Client: The target is a histidine kinase from Helcococcus, possibly just one domain of it: MGILFNKNEEVRTAVKNNFSTDKDYLIVSKYNSTSKSLLKMLISNLWGIYSSSRTFILYFNVDGIYIKEISTSMKSKFNYHSWSDIKNFKSDDKGNKAIISFNYLQKEHSYEVPFDNTKYLKDNKKRYYELNEKDFYM

The starting minibinder is: NEEYEEERREILEEYLEQMKKLTALYIAIVALIFALAAALSAAGPPGAEEIANELLSEVYEMYQEFSDDLRDDFEEQLENLDRRN

The two are predicted to dock like this:
Amino acid sequence: MGILFNKNEEVRTAVKNNFSTDKDYLIVSKYNSTSKSLLKMLISNLWGIYSSSRTFILYFNVDGIYIKEISTSMKSKFNYHSWSDIKNFKSDDKGNKAIISFNYLQKEHSYEVPFDNTKYLKDNKKRYYELNEKDFYM
Amino acid sequence: NEEYEEERREILEEYLEQMKKLTALYIAIVALIFALAAALSAAGPPGAEEIANELLSEVYEMYQEFSDDLRDDFEEQLENLDRRN
């Protein structure tokens, strides 16, 4: 029954069954105040700043992807992710950045590649296009 | 061996450091929400408590999502280490 179900038709049927009419009803949603919406946007931005502060190195070769988080220190090792264990690899060029995503053993990985030419990100855009031309060694 | 134990300790230390940063941010946001709720209650507009409770719930859910992500990464690093040894 759920797959043949239509929400508008379900509401109409419910009104008709309870009141013997399909008129004089409204389908509504809650209204969000402007101040409530502004606070939600501010909090979402703070979480977004935290999320973007997690920094990783992705290294690509014929064997797979080596990933190292450098957010807190440079002490961690690169974690190897074999191409045979990677599914749904995608690279999406947004113009001012790219999004790289894939599933590793059913765990989702999603990364933003900034194309900003700041000092430590220099040549990131160039390396991205060079890797993309090689299909990331897949 | 000694190298394995050192690397295992470094993975744990990184996880704990990142959890501290995430938790500190969570506490700061919660404190901000309480401060705003107190200011709004003093100013008199109705509904300040309900708005604050909704925001606290959303912040906690996001905190749990980021916490789960950190734990998953920590577990993946340990699995990688074990495969090397």

Consultant: The structures and binding effects here are model predictions, so experiments could show something different.

Client: What does E14M/L25R/Y26A do to the binder?

Consultant: Predicted binding is essentially unchanged, so the starting sequence remains the working design. M14 removes a negative charge near the target's E69 but makes little contact. R25 still lies against the target's W47, trading Y50 for I49, and even the small A26 reaches W47. The swaps may each matter little, or they may offset one another.

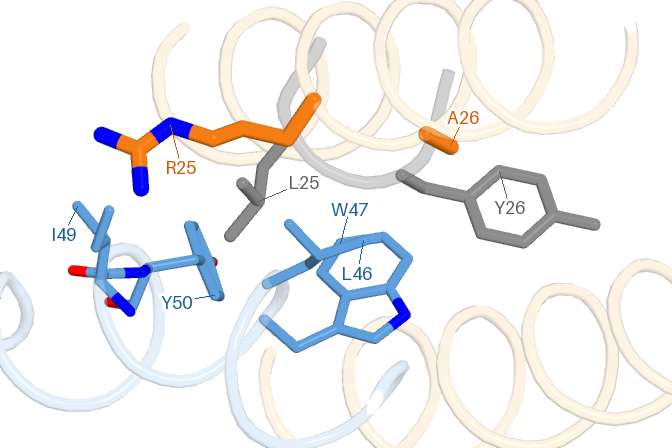
L25R and Y26A near the target's L46, W47, I49 and Y50, with old side chains in gray, new ones in orange and target residues in blue. Each close-up shows one of several predicted models, with close polar atoms joined by dashes; the text follows the consensus of the predictions, so the two can differ.

Client: And Y26F/L70F/E76L?

Consultant: This mutant has reduced predicted binding and is dropped. Its placement on the target is too uncertain to describe new contacts. Originally, Y26 rests on the target's W47 and L70 on R54, while E76 hydrogen-bonds to H81 and forms a salt bridge with K107. Leucine can make neither of those polar links, a plausible cost, though any of the swaps could be responsible.

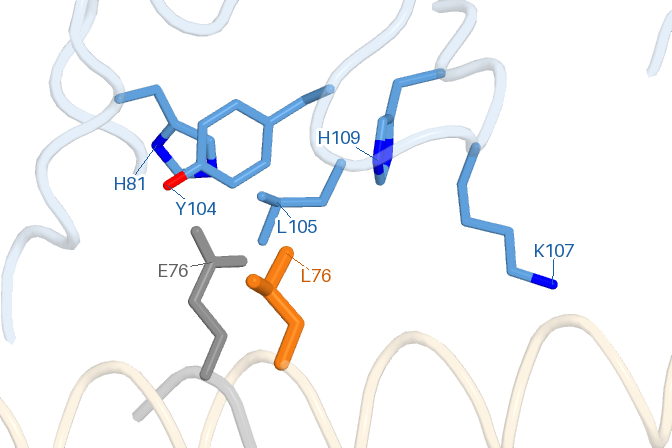
E76L beside the target's H81, Y104, K107 and H109.

Client: What about Q77S alone, in the binder's second helix?

Consultant: Predicted binding improves, and Q77S enters the working design. The glutamine only brushes the target's S76 and N79, whereas serine hydrogen-bonds to N79. The shorter side chain seems to put its polar group at a more useful distance.

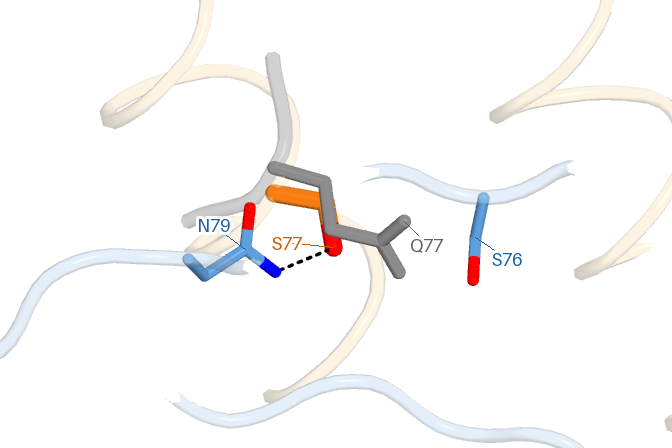
Q77S with the target's S76 and N79.

Client: How does R83E fare, near the binder's C-terminus?

Consultant: It leaves predicted binding about the same, so R83 stays. The arginine hydrogen-bonds to the target's Y104, while glutamate finds no lasting partner. That bond apparently adds little, perhaps because water competes well for polar groups at an exposed helix end.

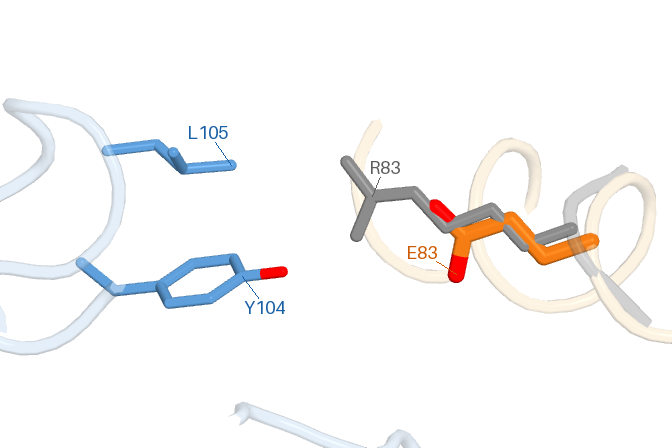
R83E next to the target's Y104 and L105.

Client: What happens with Q18K in the first helix?

Consultant: There is no real change in predicted binding, and the swap is not kept. Q18 hydrogen-bonds to the target's R54 and E69. Lysine forms a salt bridge with E69 and lies against T72, but it also brings a positive charge close to R54, and the binder's E14 and E17 lose contacts with T72. With opposite charges so close together on the target, attraction and repulsion may cancel.

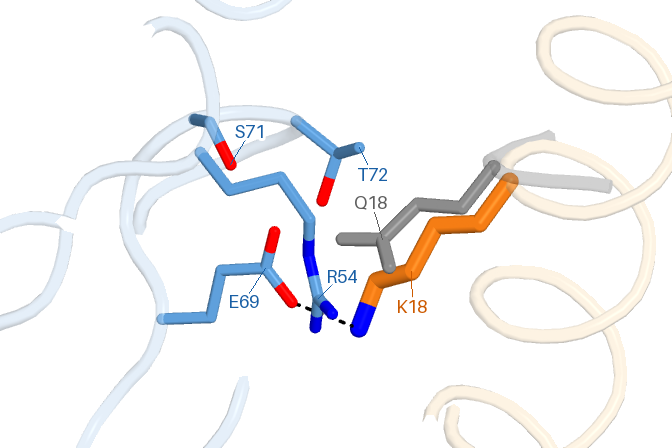
Q18K among the target's R54, E69, S71 and T72.

Client: What comes of V59A/Y63G/N80Q?

Consultant: Predicted binding is improved, and all three swaps carry forward. V59 sits against the target's I43 and W47, and Y63 against W47. After the swaps, A59 hydrogen-bonds to W47 through its backbone, and G63 hardly reaches it. Q80 keeps the asparagine's contact with the target's N79 and its bond to the Y80 backbone, and now leans on Y80 too. The binder's Q18 and K21 also engage the target's Y50. Smaller side chains may let W47 settle closer, but the swaps' contributions cannot be separated.

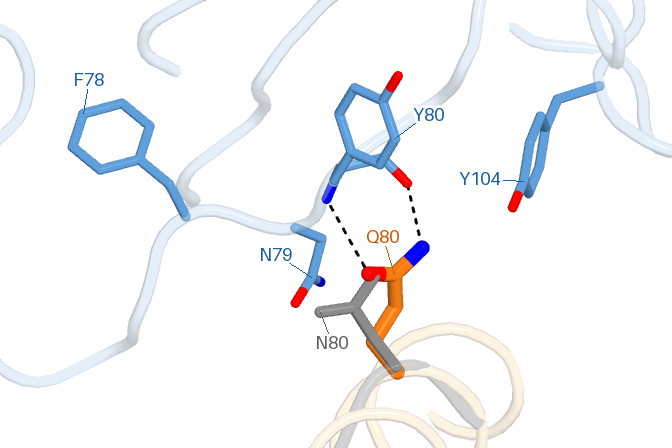
N80Q alongside the target's F78, N79, Y80 and Y104.

Client: And if the binder takes L55M/A59M/Q80N?

Consultant: Predicted binding is sharply reduced, so the working design stands. M55 meets the target's L39 and I43 as leucine does. M59 retains the backbone bond to W47 and adds side-chain contact, while N80 keeps its hydrogen bond but no longer leans on the target's Y80. These modest differences don't explain so large a drop, although methionine might crowd the space beside W47.

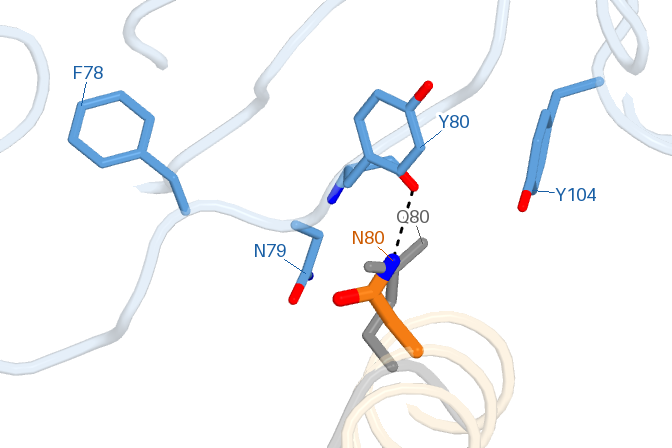
Q80N facing the target's F78, N79, Y80 and Y104.

Client: How about L25G/L70F/R84Y?

Consultant: The mutant shows a large reduction in predicted binding and is set aside. L25 covers the target's W47, I49 and Y50, a surface that glycine leaves almost untouched. Contacts with Y50 shift as well, from the binder's Q18, K21 and L22 to A28 and L32. F70 reaches the target's R54 and Y84 reaches Y80, where the old side chains do little. Glycine is a reasonable suspect, since it removes hydrophobic contact and can loosen a helix, but it is not tested alone.

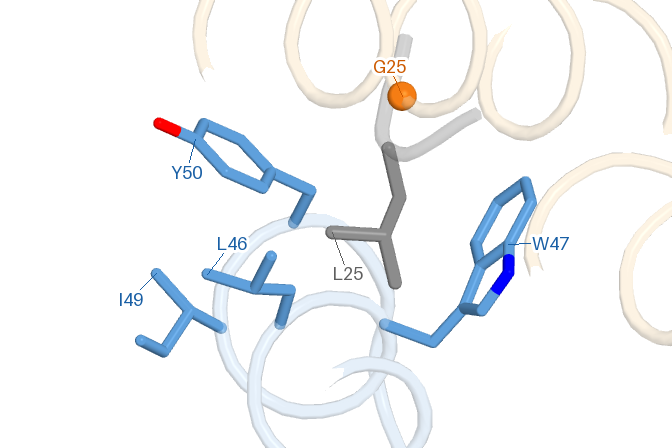
L25G opposite the target's L46, W47, I49 and Y50.

Client: Does F66Y make a difference?

Consultant: Predicted binding is effectively unchanged, and F66 remains. Both rings sit against the target's N32, W47, Y50 and S51, and tyrosine's hydroxyl adds a hydrogen bond to N32. The site evidently tolerates a polar group, but the new bond may only repay the cost of taking that hydroxyl out of water.

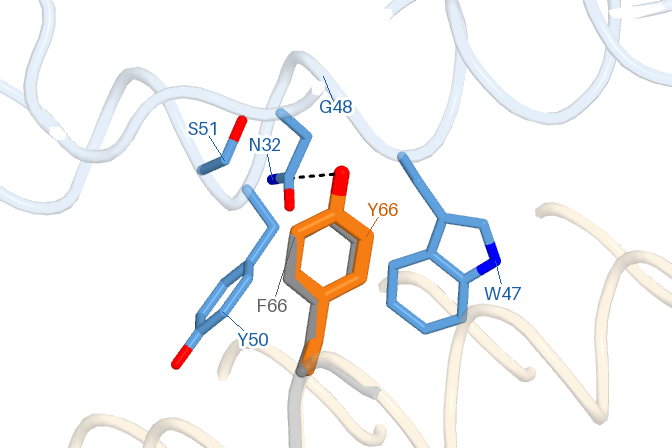
F66Y with the target's N32, W47, Y50 and S51.

Client: What is the effect of E7D/D69E/E76R?

Consultant: Predicted binding is reduced, and none of these swaps is kept. D7 turns a simple contact with the target's K77 into a salt bridge. However, lengthening the binder's D69 to glutamate loses its salt bridges with the target's K30 and R54, and the binder's D73 also lets go of K30. R76 still touches the target's H81 and Y104, but lacks the glutamate's hydrogen bonds to H81 and H109. This basic patch seems to need acidic groups of the right reach.

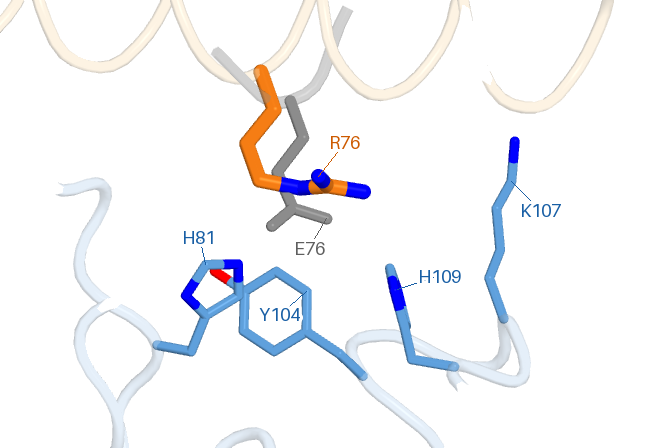
E76R near the target's H81, Y104, K107 and H109.

Client: And L55I by itself?

Consultant: That swap reduces predicted binding, so leucine stays. Both side chains touch the target's L39 and I43, and the only contact lost is between the binder's E58 and I43. Isoleucine branches closer to the backbone and may fit this hydrophobic spot less comfortably. Even at equal size, shape appears to matter.

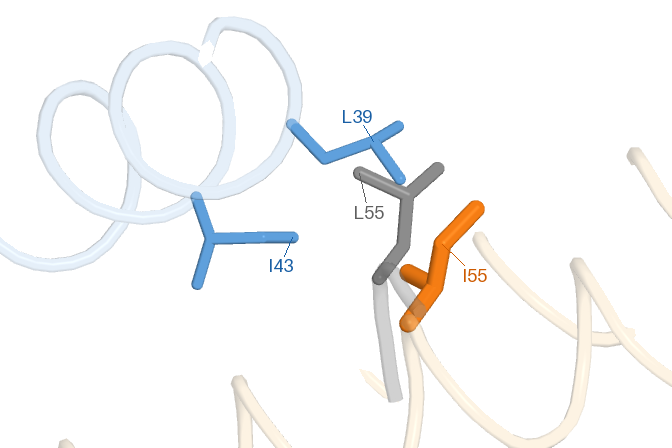
L55I against the target's L39 and I43.

Client: Where does L25M/L70Y/E79M leave things?

Consultant: With reduced predicted binding, and the same working design. M25 keeps the leucine's contacts with the target's W47, I49 and Y50 and adds L46. Y70 lies on the target's R54 and hydrogen-bonds to its E69, while binder position 79 stays marginal with either side chain. The added contacts don't account for the decline. Still, every mutant so far with an aromatic ring at binder position 70 loses ground, always alongside other swaps.

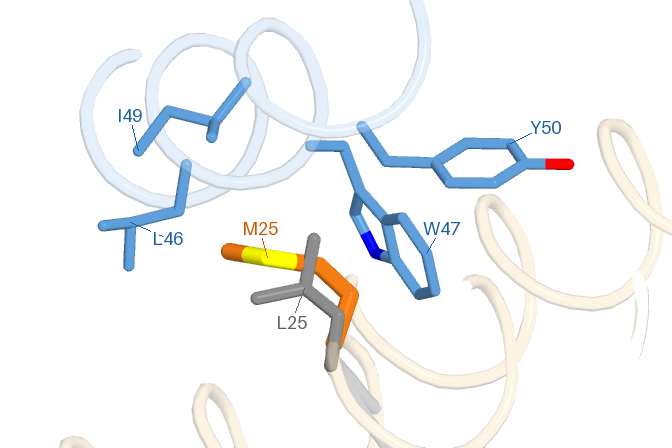
L25M beside the target's L46, W47, I49 and Y50.

Client: What about I29Y/D72R/D73Y?

Consultant: Predicted binding is greatly reduced, and the mutant is discarded. Y73 touches the target's F56 and E69 and bonds to the E69 backbone, but gives up the aspartate's salt bridges with K30 and R54. R72 puts a positive side chain against the target's K107. Y29 keeps the isoleucine's contacts with L46 and W47 and bonds to the L46 backbone, yet the binder's Q18 and K21 lose Y50, and A59 loses its bond to W47. Lost charge pairing and a disturbed fit around W47 could both contribute.

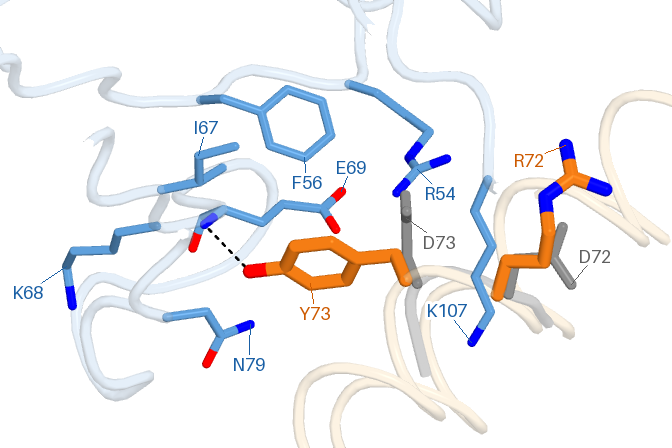
D72R and D73Y near the target's R54, F56, E69 and K107.

Client: How does E14V/F66I/L70F turn out?

Consultant: The result is reduced predicted binding, so these swaps are left behind. Valine removes the like-charge pairing between the binder's E14 and the target's E69, but also sacrifices a hydrogen bond to T72. I66 holds on to the target's W47 and Y50 without reaching N32 and S51 as the ring does. F70 again rests on R54. Any of them could be the cause, including that recurring aromatic at 70.

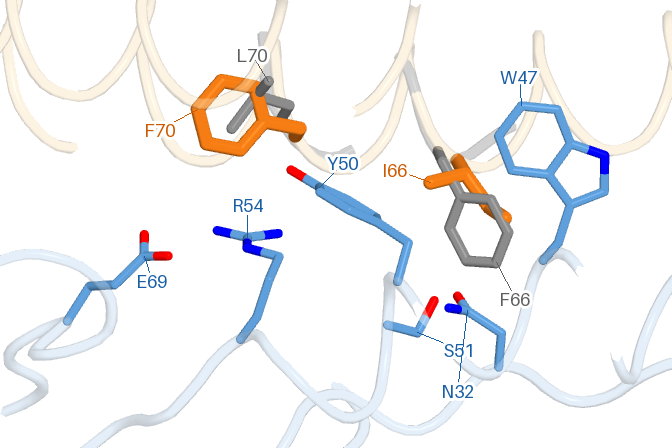
F66I and L70F with the target's N32, W47, Y50, S51, R54 and E69.

Client: What does L25F/M62Q/F66H do?

Consultant: It improves predicted binding and becomes the working design. F25 covers the target's W47, I49 and Y50, as leucine does, but with a broader aromatic face. Q62 preserves the methionine's contacts with I43, S44 and W47, and adds hydrogen bonds to the S44 side chain and the backbone of K40 and S44. H66 keeps a ring against W47 and Y50, loses S51 and hydrogen-bonds to N32. Since F66Y makes an N32 bond without benefit, the other swaps may matter more, though none is isolated.

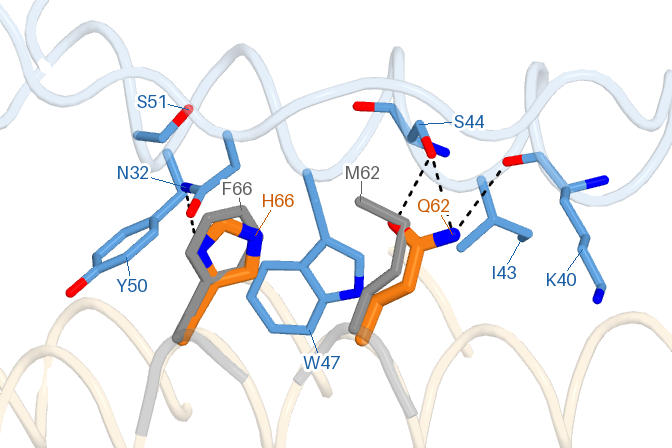
M62Q and F66H among the target's N32, K40, I43, S44, W47 and Y50.

Client: And Q18L/K21R/S77V?

Consultant: Predicted binding is improved here too, and the swaps are kept. L18 exchanges a hydrogen bond with the target's E69 for close contact with the loop residues S71 and T72. R21 retains the lysine's contact with Y50 and its bond to S53, and its guanidinium group also reaches the backbone of S53 and S71. V77 gives up the serine's bond to the target's N79, so that bond is dispensable in this setting. The gain plausibly comes from the first helix, though the swaps arrive together.

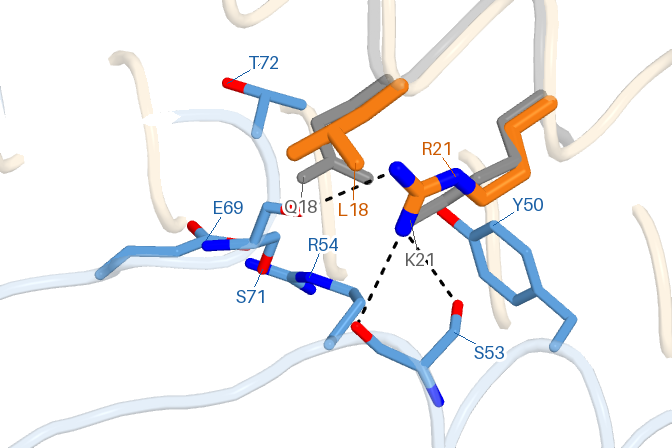
Q18L and K21R near the target's Y50, S53, R54, E69, S71 and T72.

Client: Which design is best overall?

Consultant: That last mutant, with a confidently modelled interface and predicted binding far better than the start. It carries Q18L/K21R/L25F/V59A/M62Q/Y63G/F66H/Q77V/N80Q: NEEYEEERREILEEYLELMKRLTAFYIAIVALIFALAAALSAAGPPGAEEIANELLSEAYEQGQEHSDDLRDDFEEVLEQLDRRN

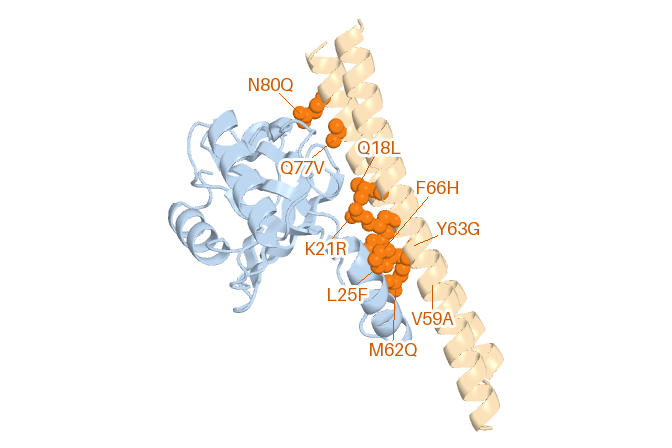
The whole final complex, with the target in pale blue, the binder in pale orange and side chains that differ from the start as orange spheres.

Client: So what does this target want from a binder?

Consultant: The predictions favor close cover of the target's helical stretch from L39 to Y50, centred on W47. On the binder, that means substantial hydrophobic side chains at 22, 25 and 29, leucine at 55, small residues at 59 and 63, and a ring at 66. At the margins, Q62 and R21 bond to the target's serines and backbone, L18 rests on the S71 and T72 loop, and Q80 meets N79 and Y80. The binder's acidic D69, D73 and E76 complement the target's K30, R54, K107, H81 and H109.

The predictions disfavor isoleucine at binder position 55. Less certainly, because they appear only in combinations, they also disfavor glycine at 25, methionine at 59, aromatics at 70 and swaps that break up the acidic group. An extra hydrogen bond or salt bridge does not by itself ensure better predicted binding.